# Shaping a helical minibinder against a Bacteroidales single-stranded DNA-binding protein

A tryptophan on a β-strand, with a second tryptophan and several arginines for company, is the most distinctive residue of this site on a single-stranded DNA-binding protein from Bacteroidales. Proteins of this family coat and protect exposed DNA strands during replication and repair.

Target sequence: MNKVMLIGNVGQDPEIRYVDQGVAVARVRLATTERGYTLQNGTQVPDHTDWHNVILWRRLAEIVEKYVHKGDKLYIEGRIRYTSYDDKQGQRRYMTEIWADNMELLTPKSSTNAQVAPEPVAEQPQVDSKTDEDLPF

Starting minibinder, 67 residues: GLEEAYKLFLRAMEGDEDAAEQFADAIAEMLKNEDDDAIDKFHEQYQAPDFIDVLFRGVDRRRARRQ

A model of the two together, with the target as the first chain:
Amino acid sequence: MNKVMLIGNVGQDPEIRYVDQGVAVARVRLATTERGYTLQNGTQVPDHTDWHNVILWRRLAEIVEKYVHKGDKLYIEGRIRYTSYDDKQGQRRYMTEIWADNMELLTPKSSTNAQVAPEPVAEQPQVDSKTDEDLPF
Amino acid sequence: GLEEAYKLFLRAMEGDEDAAEQFADAIAEMLKNEDDDAIDKFHEQYQAPDFIDVLFRGVDRRRARRQ
């Protein structure tokens, strides 16, 4: 089994390309942070952040293009890929990527919620505030 | 197929920008026909490092050359 699950924040706006004939691919730089803590003896363990290169294809890449921006929180599920090679200068290059199989958007739409909340569709059935169901019983 | 795409990838890794563009075209063709399986098979068979970077270079070069 090769399975990786990450929850993290997007470190920069995603890189999006359409391969010829409309097939999308995206690269997302995702930060995961392990919170620090204090041991009973008072020793402090600091926060630790790791950076991941996440690769998404097709519909996932299209969702990234439309909805994902720097700072957004994502759930990523996929497979880890390790590669290395020697370049022309003889330097060893290393790649570690997460190839996504699934993604969920976790960023609360707080600013978007404010925009949606003012929308006149606030005629939602919640007109209950004007009903007399709050009788003094 | 896969072998032809890998040969293009190798040339692109050596700096051949026309090969990078042709590699992007080959990947696009495989994805139209065999979705995610083709890309997984390519990676499993050749373990091509930086292949996403080469793909991005190919797409960007094609746009620059066409205009």

All structures and binding outcomes here came from computational prediction, and none was measured. Each mutant was made from, and compared with, the best design up to that point, called the parent sequence.

## 1. I39F

The first mutation replaced Ile39, in the binder's third helix, with a larger, aromatic phenylalanine. The starting design had no reliable placement on the target, so the isoleucine's partners were unknown. Computed binding stayed about level, and the parent sequence was kept. The mutant could not be placed with confidence either, which suggested that extra bulk here was not enough to define an interface.

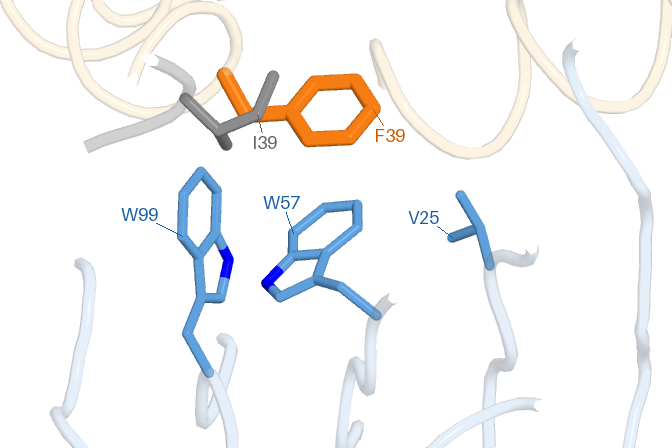
The I39F mutation, with the old side chain in gray, the new one in orange, and target residues Val25, Trp57 and Trp99 in blue. These views use one predicted model apiece and draw its polar contacts as dashes; the discussion ignores those that don't recur across predictions.

## 2. I39V

The same isoleucine, still without known contacts, was shortened to valine. There was little change in computed binding, and the mutation was not retained. Val39 did rest against the target's Trp57 and Trp99, a reasonable setting for a branched hydrocarbon side chain, but those contacts brought no clear advantage.

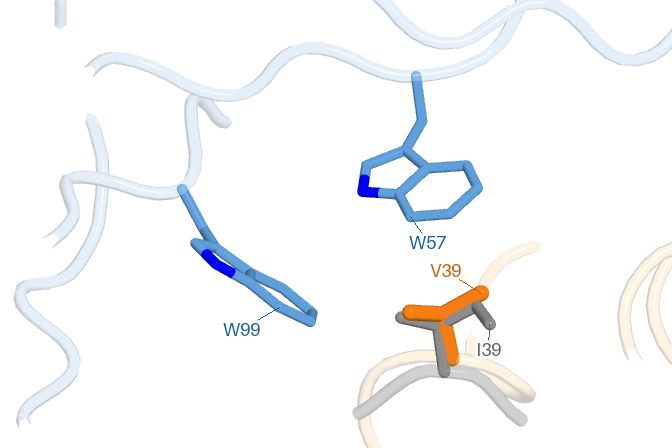
The I39V mutation beside target residues Trp57 and Trp99.

## 3. P49S

Pro49, in the binder loop before the fourth helix, had no assignable partners when it was changed to serine. Computed binding again held roughly steady, so proline stayed. Serine frees the backbone and offers a hydroxyl group, but the mutant's position on the target remained uncertain and gave no contacts to interpret.

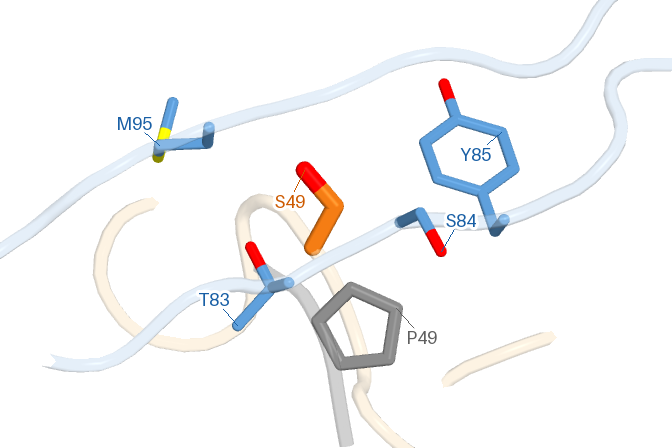
The P49S mutation with target residues Thr83, Ser84, Tyr85 and Met95.

## 4. I27V+L55E

This mutant combined valine for Ile27 in the binder's second helix with glutamate for Leu55 in the fourth. Neither original residue had dependable contacts. Computed binding went down, and both mutations were dropped. No trustworthy complex emerged to explain the result. A charge in place of leucine may have disturbed a hydrophobic face of the binder, but its effect could not be separated from that of the valine.

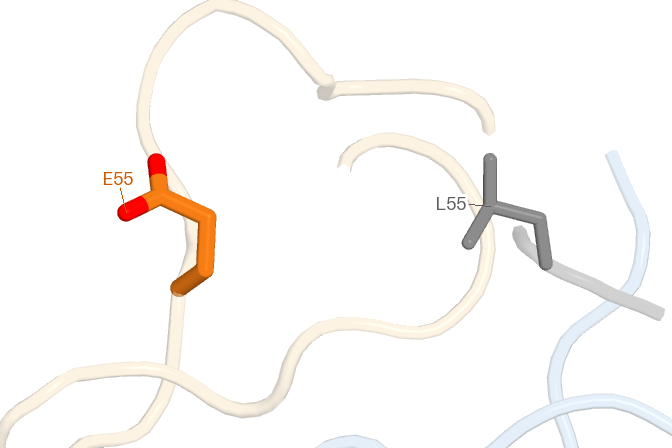
The L55E mutation, with the old binder laid onto the new pose and no target residue near enough to be drawn.

## 5. K32R+D36L

Lys32 in the binder's second helix became arginine, and Asp36 in the third became leucine. What the old residues touched was unknown, since the parent sequence still lacked a settled position. Computed binding went up, and the pair was carried forward.

Arg32 formed a salt bridge with the target's Asp20, while Leu36 lay against the target's Trp57. Arginine's broad guanidinium group pairs well with a carboxylate, and leucine can cover an indole ring without the cost of burying a charge. Either or both could have helped to seat the binder, as neither was tried alone.

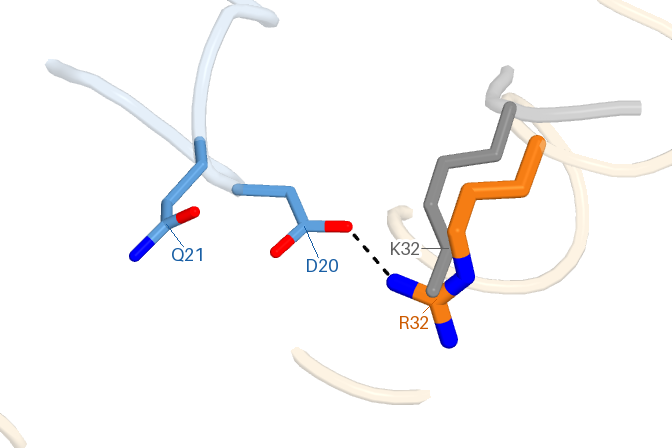
The K32R mutation near target residues Asp20 and Gln21.

## 6. D40A

Asp40, in the binder's third helix, made salt bridges with the target's Arg79 and Arg81 before it was cut back to alanine. The mutation lowered computed binding and was not kept. The mutant no longer had a dependable placement, suggesting that this parent sequence relied on those charge pairs to hold its orientation.

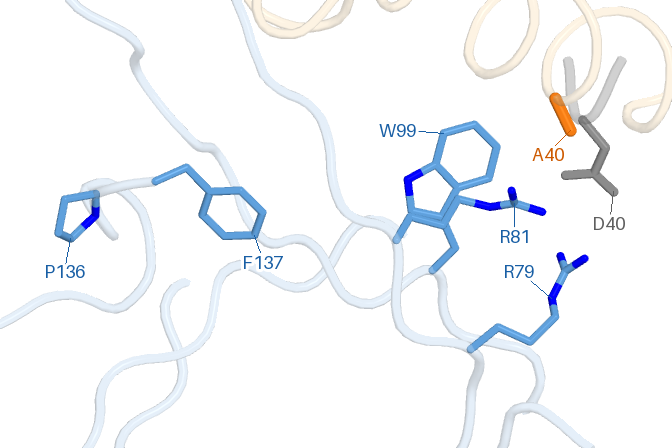
The D40A mutation with target residues Arg79, Arg81, Trp99, Pro136 and Phe137.

## 7. H43Q+A48M

Glutamine replaced His43, a residue of the binder's third helix that leaned on the target's Arg81. Methionine replaced Ala48, which sat in the following loop and only grazed the target's Thr83. Computed binding rose, and this mutant became the parent sequence.

Gln43 hydrogen-bonded to the target's Arg81 and packed against both that residue and Trp99, whereas Met48 remained at the fringe of Thr83. Elsewhere, the binder's Gln47 gained a hydrogen bond to the target backbone at Ser84, and the binder's Asp35 lost its salt bridge to the target's Arg58. Glutamine's flexible amide is a good acceptor for arginine, making it the more visible explanation, although a contribution from methionine could not be excluded.

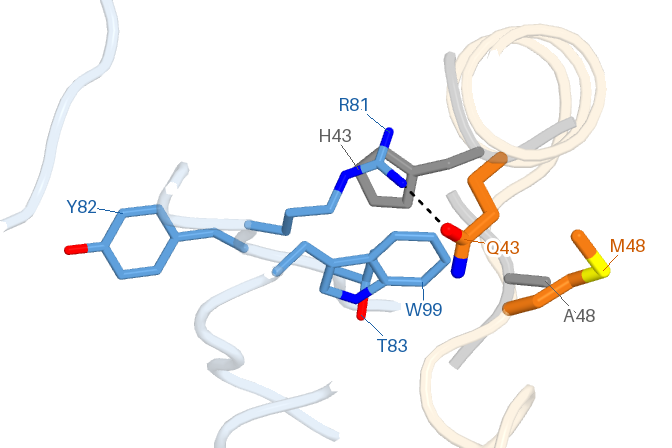
The H43Q+A48M mutations with target residues Arg81, Tyr82, Thr83 and Trp99.

## 8. I27L

Ile27 in the binder's second helix, which made only glancing contact with the target's Val19, was exchanged for its isomer leucine. Computed binding fell, so isoleucine was retained. Leu27 touched Val19 just as lightly, but the binder's Gln43 lost its hydrogen bond to the target's Arg81. Different branching may have shifted the packing between helices, though the local contacts did not explain the decline.

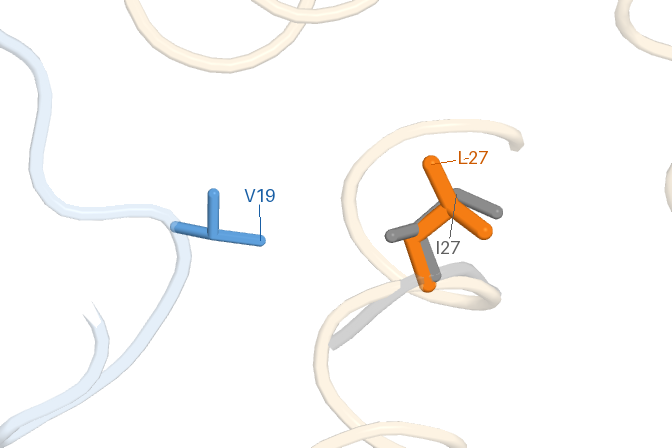
The I27L mutation next to target residue Val19.

## 9. V59K

Lysine was substituted for Val59, which projected from the binder's fourth helix onto the target's Arg17, Tyr18 and Val19. Computed binding went down sharply, and the parent sequence stood. The mutant could not be positioned reliably. A compact, nonpolar side chain had given way to a long, positive one beside a target arginine, so lost packing and charge repulsion were both likely causes.

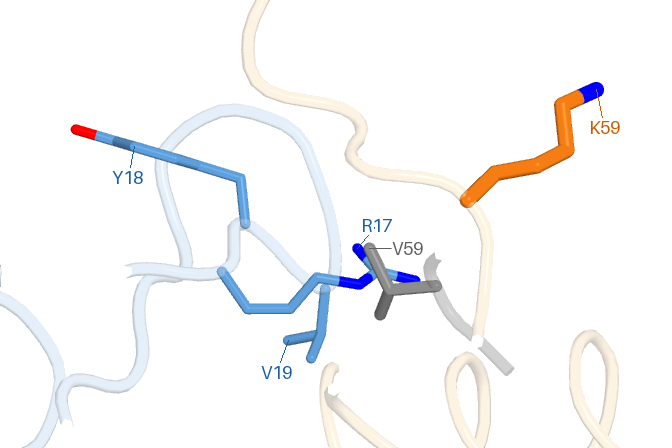
The V59K mutation with target residues Arg17, Tyr18 and Val19.

## 10. L36I

Leu36, the third-helix binder residue lying on the target's Trp57, was changed to isoleucine. This left computed binding about where it had been, and leucine stayed. Ile36 reached the target's Trp99 as well as Trp57, while the hydrogen bond from the binder's Gln43 to the target's Arg81 disappeared. The gain and loss may have offset each other, or the position may simply have accepted either hydrophobic shape.

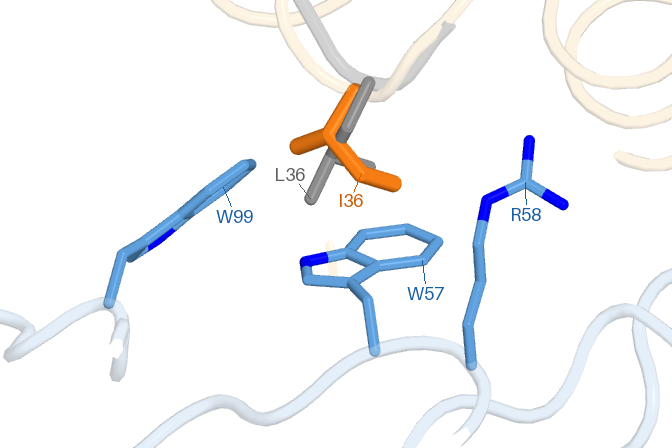
The L36I mutation among target residues Trp57, Arg58 and Trp99.

## 11. A28N+D35E

Ala28 in the binder's second helix became asparagine, and Asp35 in the adjoining loop became glutamate. The alanine had nestled against the target's Val19 and Asp20, while the aspartate had just brushed the target's Arg58. A large drop in computed binding followed, and neither mutation was kept.

The mutant had no convincing arrangement on the target. A larger, polar asparagine might not have fitted where a methyl group had sat close to the strand, although the accompanying glutamate could have shared the blame.

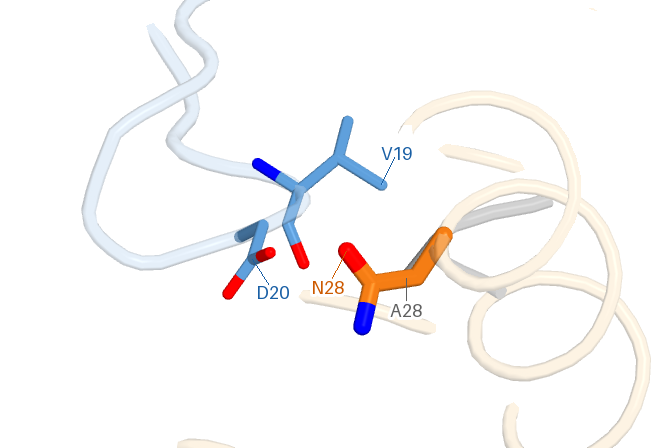
The A28N mutation beside target residues Val19 and Asp20.

## 12. D40A

Alanine was tried again at binder position 40, now in a parent sequence containing Gln43 and Met48. Asp40 still formed salt bridges with the target's Arg79 and Arg81. This time computed binding went up, and the mutation was adopted.

Ala40 packed against the target's Trp99 and hydrogen-bonded through its backbone to Arg81. The binder's Gln43 exchanged its packing on the target's Trp99 for Thr83, its Pro49 gained contact with the target's Ser84, and its Phe51 left both target tryptophans. Only H43Q+A48M distinguished this background from that of mutant 6. That pair plausibly supplied enough anchoring for the helix to give up the salt bridges and settle differently.

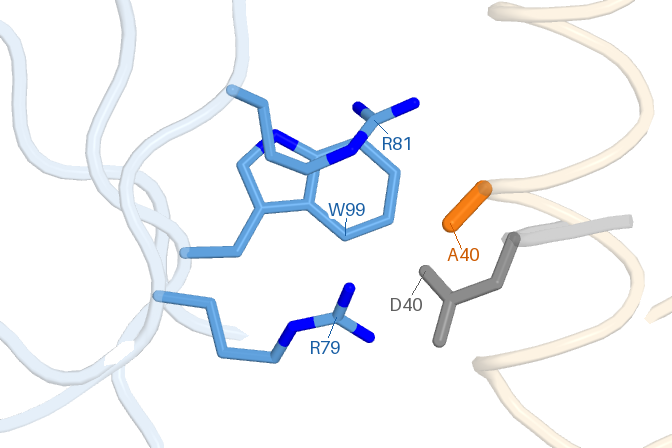
The D40A mutation with target residues Arg79, Arg81 and Trp99.

## 13. E14K+D37N

Glu14 in the binder's first helix was changed to lysine, and Asp37 in the third to asparagine. They had made marginal contact with the target's Lys88 and Arg79, respectively. Computed binding declined, leaving the parent sequence in place. Neither new residue held a consistent contact with the target. Both mutations removed negative charge near basic target residues, so weaker electrostatic attraction was a reasonable inference, without singling out either one.

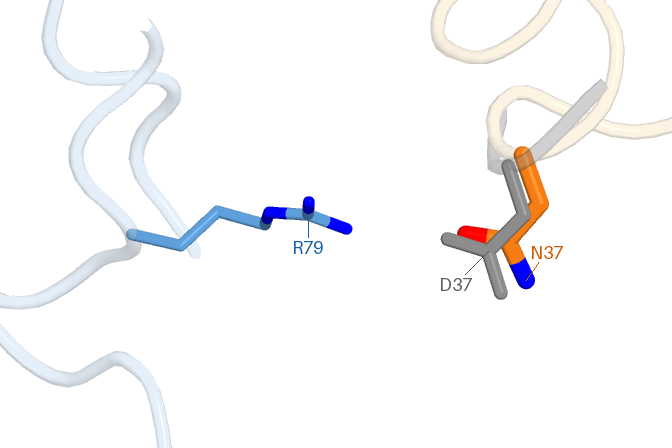
The D37N mutation and target residue Arg79.

## 14. D50E

Asp50, in the binder loop before the fourth helix, had a hydrogen bond to the target's Tyr85 and a salt bridge to its Arg93. Lengthening it to glutamate raised computed binding, and the mutation joined the parent sequence.

Glu50 kept the hydrogen bond and also packed against Tyr85, although the salt bridge was gone. The neighboring binder residue Pro49 gained contact with the target's Tyr94. The extra methylene probably let the side chain lie along the aromatic ring while still reaching its polar partner.

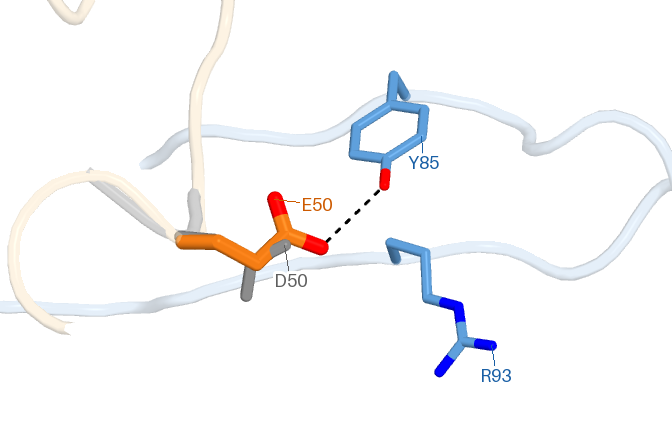
The D50E mutation with target residues Tyr85 and Arg93.

## 15. E44K

Glu44 in the binder's third helix, a salt-bridge partner of the target's Arg81, had its charge reversed by mutation to lysine. Computed binding went down, and glutamate was kept. Lys44 found a hydrogen bond to the target backbone at Tyr82, but this apparently did not repay the loss of an attractive charge pair and the arrival of a positive group near arginine.

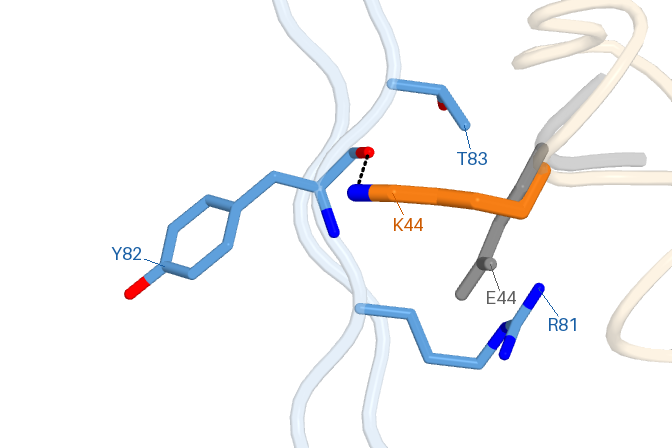
The E44K mutation near target residues Arg81, Tyr82 and Thr83.

## 16. E50N

The binder's loop residue Glu50, which hydrogen-bonded to and lay against the target's Tyr85, was replaced by a shorter, neutral asparagine. Computed binding fell steeply, and the mutant was set aside.

Asn50 scarcely reached Tyr85. The binder's Gln47 also lost its packing on the target's Thr83, and Pro49 came away from the target's Ser84 and Tyr94. Aspartate, of similar length, had managed the hydrogen bond, so both negative charge and reach probably helped this position to hold the loop against the target.

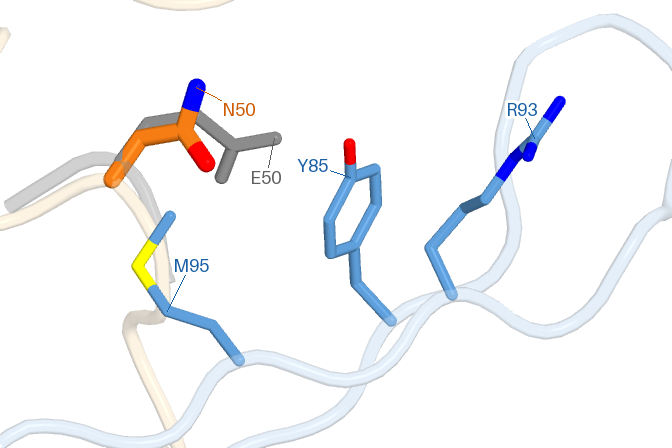
The E50N mutation with target residues Tyr85, Arg93 and Met95.

## The final design and what the target favors

Mutant 14 was the best design overall, carrying K32R+D36L+D40A+H43Q+A48M+D50E. Its computed binding was far above that of the starting design, and its interface was predicted with confidence.

Final sequence: GLEEAYKLFLRAMEGDEDAAEQFADAIAEMLRNEDLDAIAKFQEQYQMPEFIDVLFRGVDRRRARRQ

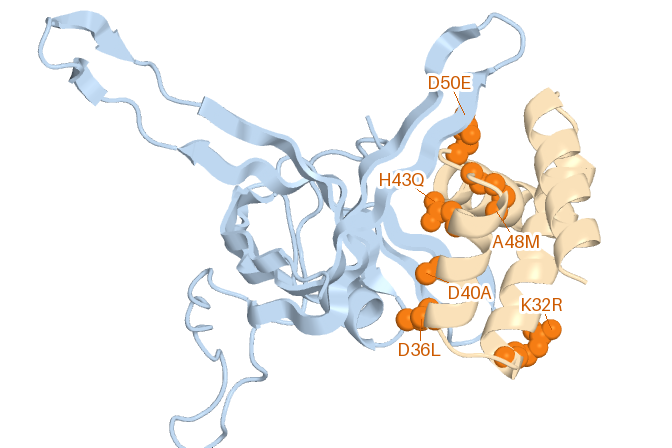
The whole final complex, with the target in pale blue, the binder in pale orange and the side chains that differ from the start as orange spheres.

The predictions favored a hydrophobic center over the target's Trp57 and Trp99, supplied by the binder's Leu31, Leu36, Ile39, Ala40, Ile52 and Leu55. Isoleucine served about as well as leucine at position 36, while alanine at 40 helped only once Gln43 and Met48 were present. Along the target strand from Arg17 to Asp20, the modelled interface used the binder's small, nonpolar Ala28 and Val59, together with Phe56, which was never varied.

Around this center, the predictions favored complementary charges and hydrogen bonds. In the final complex, the binder's Arg32 paired with the target's Asp20, and its Asp37, Glu44, Asp53 and Asp60 paired with the target's Arg79, Arg81, Arg27 and Arg17, respectively, although the last two pairings went untested. The binder's Gln43 offered an amide to Arg81, and its loop residues Gln47, Pro49 and Glu50 covered the target's Thr83 to Tyr85, with a long acidic side chain preferred at position 50.

The computed outcomes argued against lysine at binder positions 44 and 59, both near target arginines, and against asparagine at 50 or leucine at 27. Paired mutations gave more tentative warnings against enlarging the binder's Ala28, charging its Leu55 or removing its peripheral acids. Salt bridges were not always worth preserving, since computed binding rose when positions 40 and 50 traded them for packing on the target's aromatic rings in a suitable background.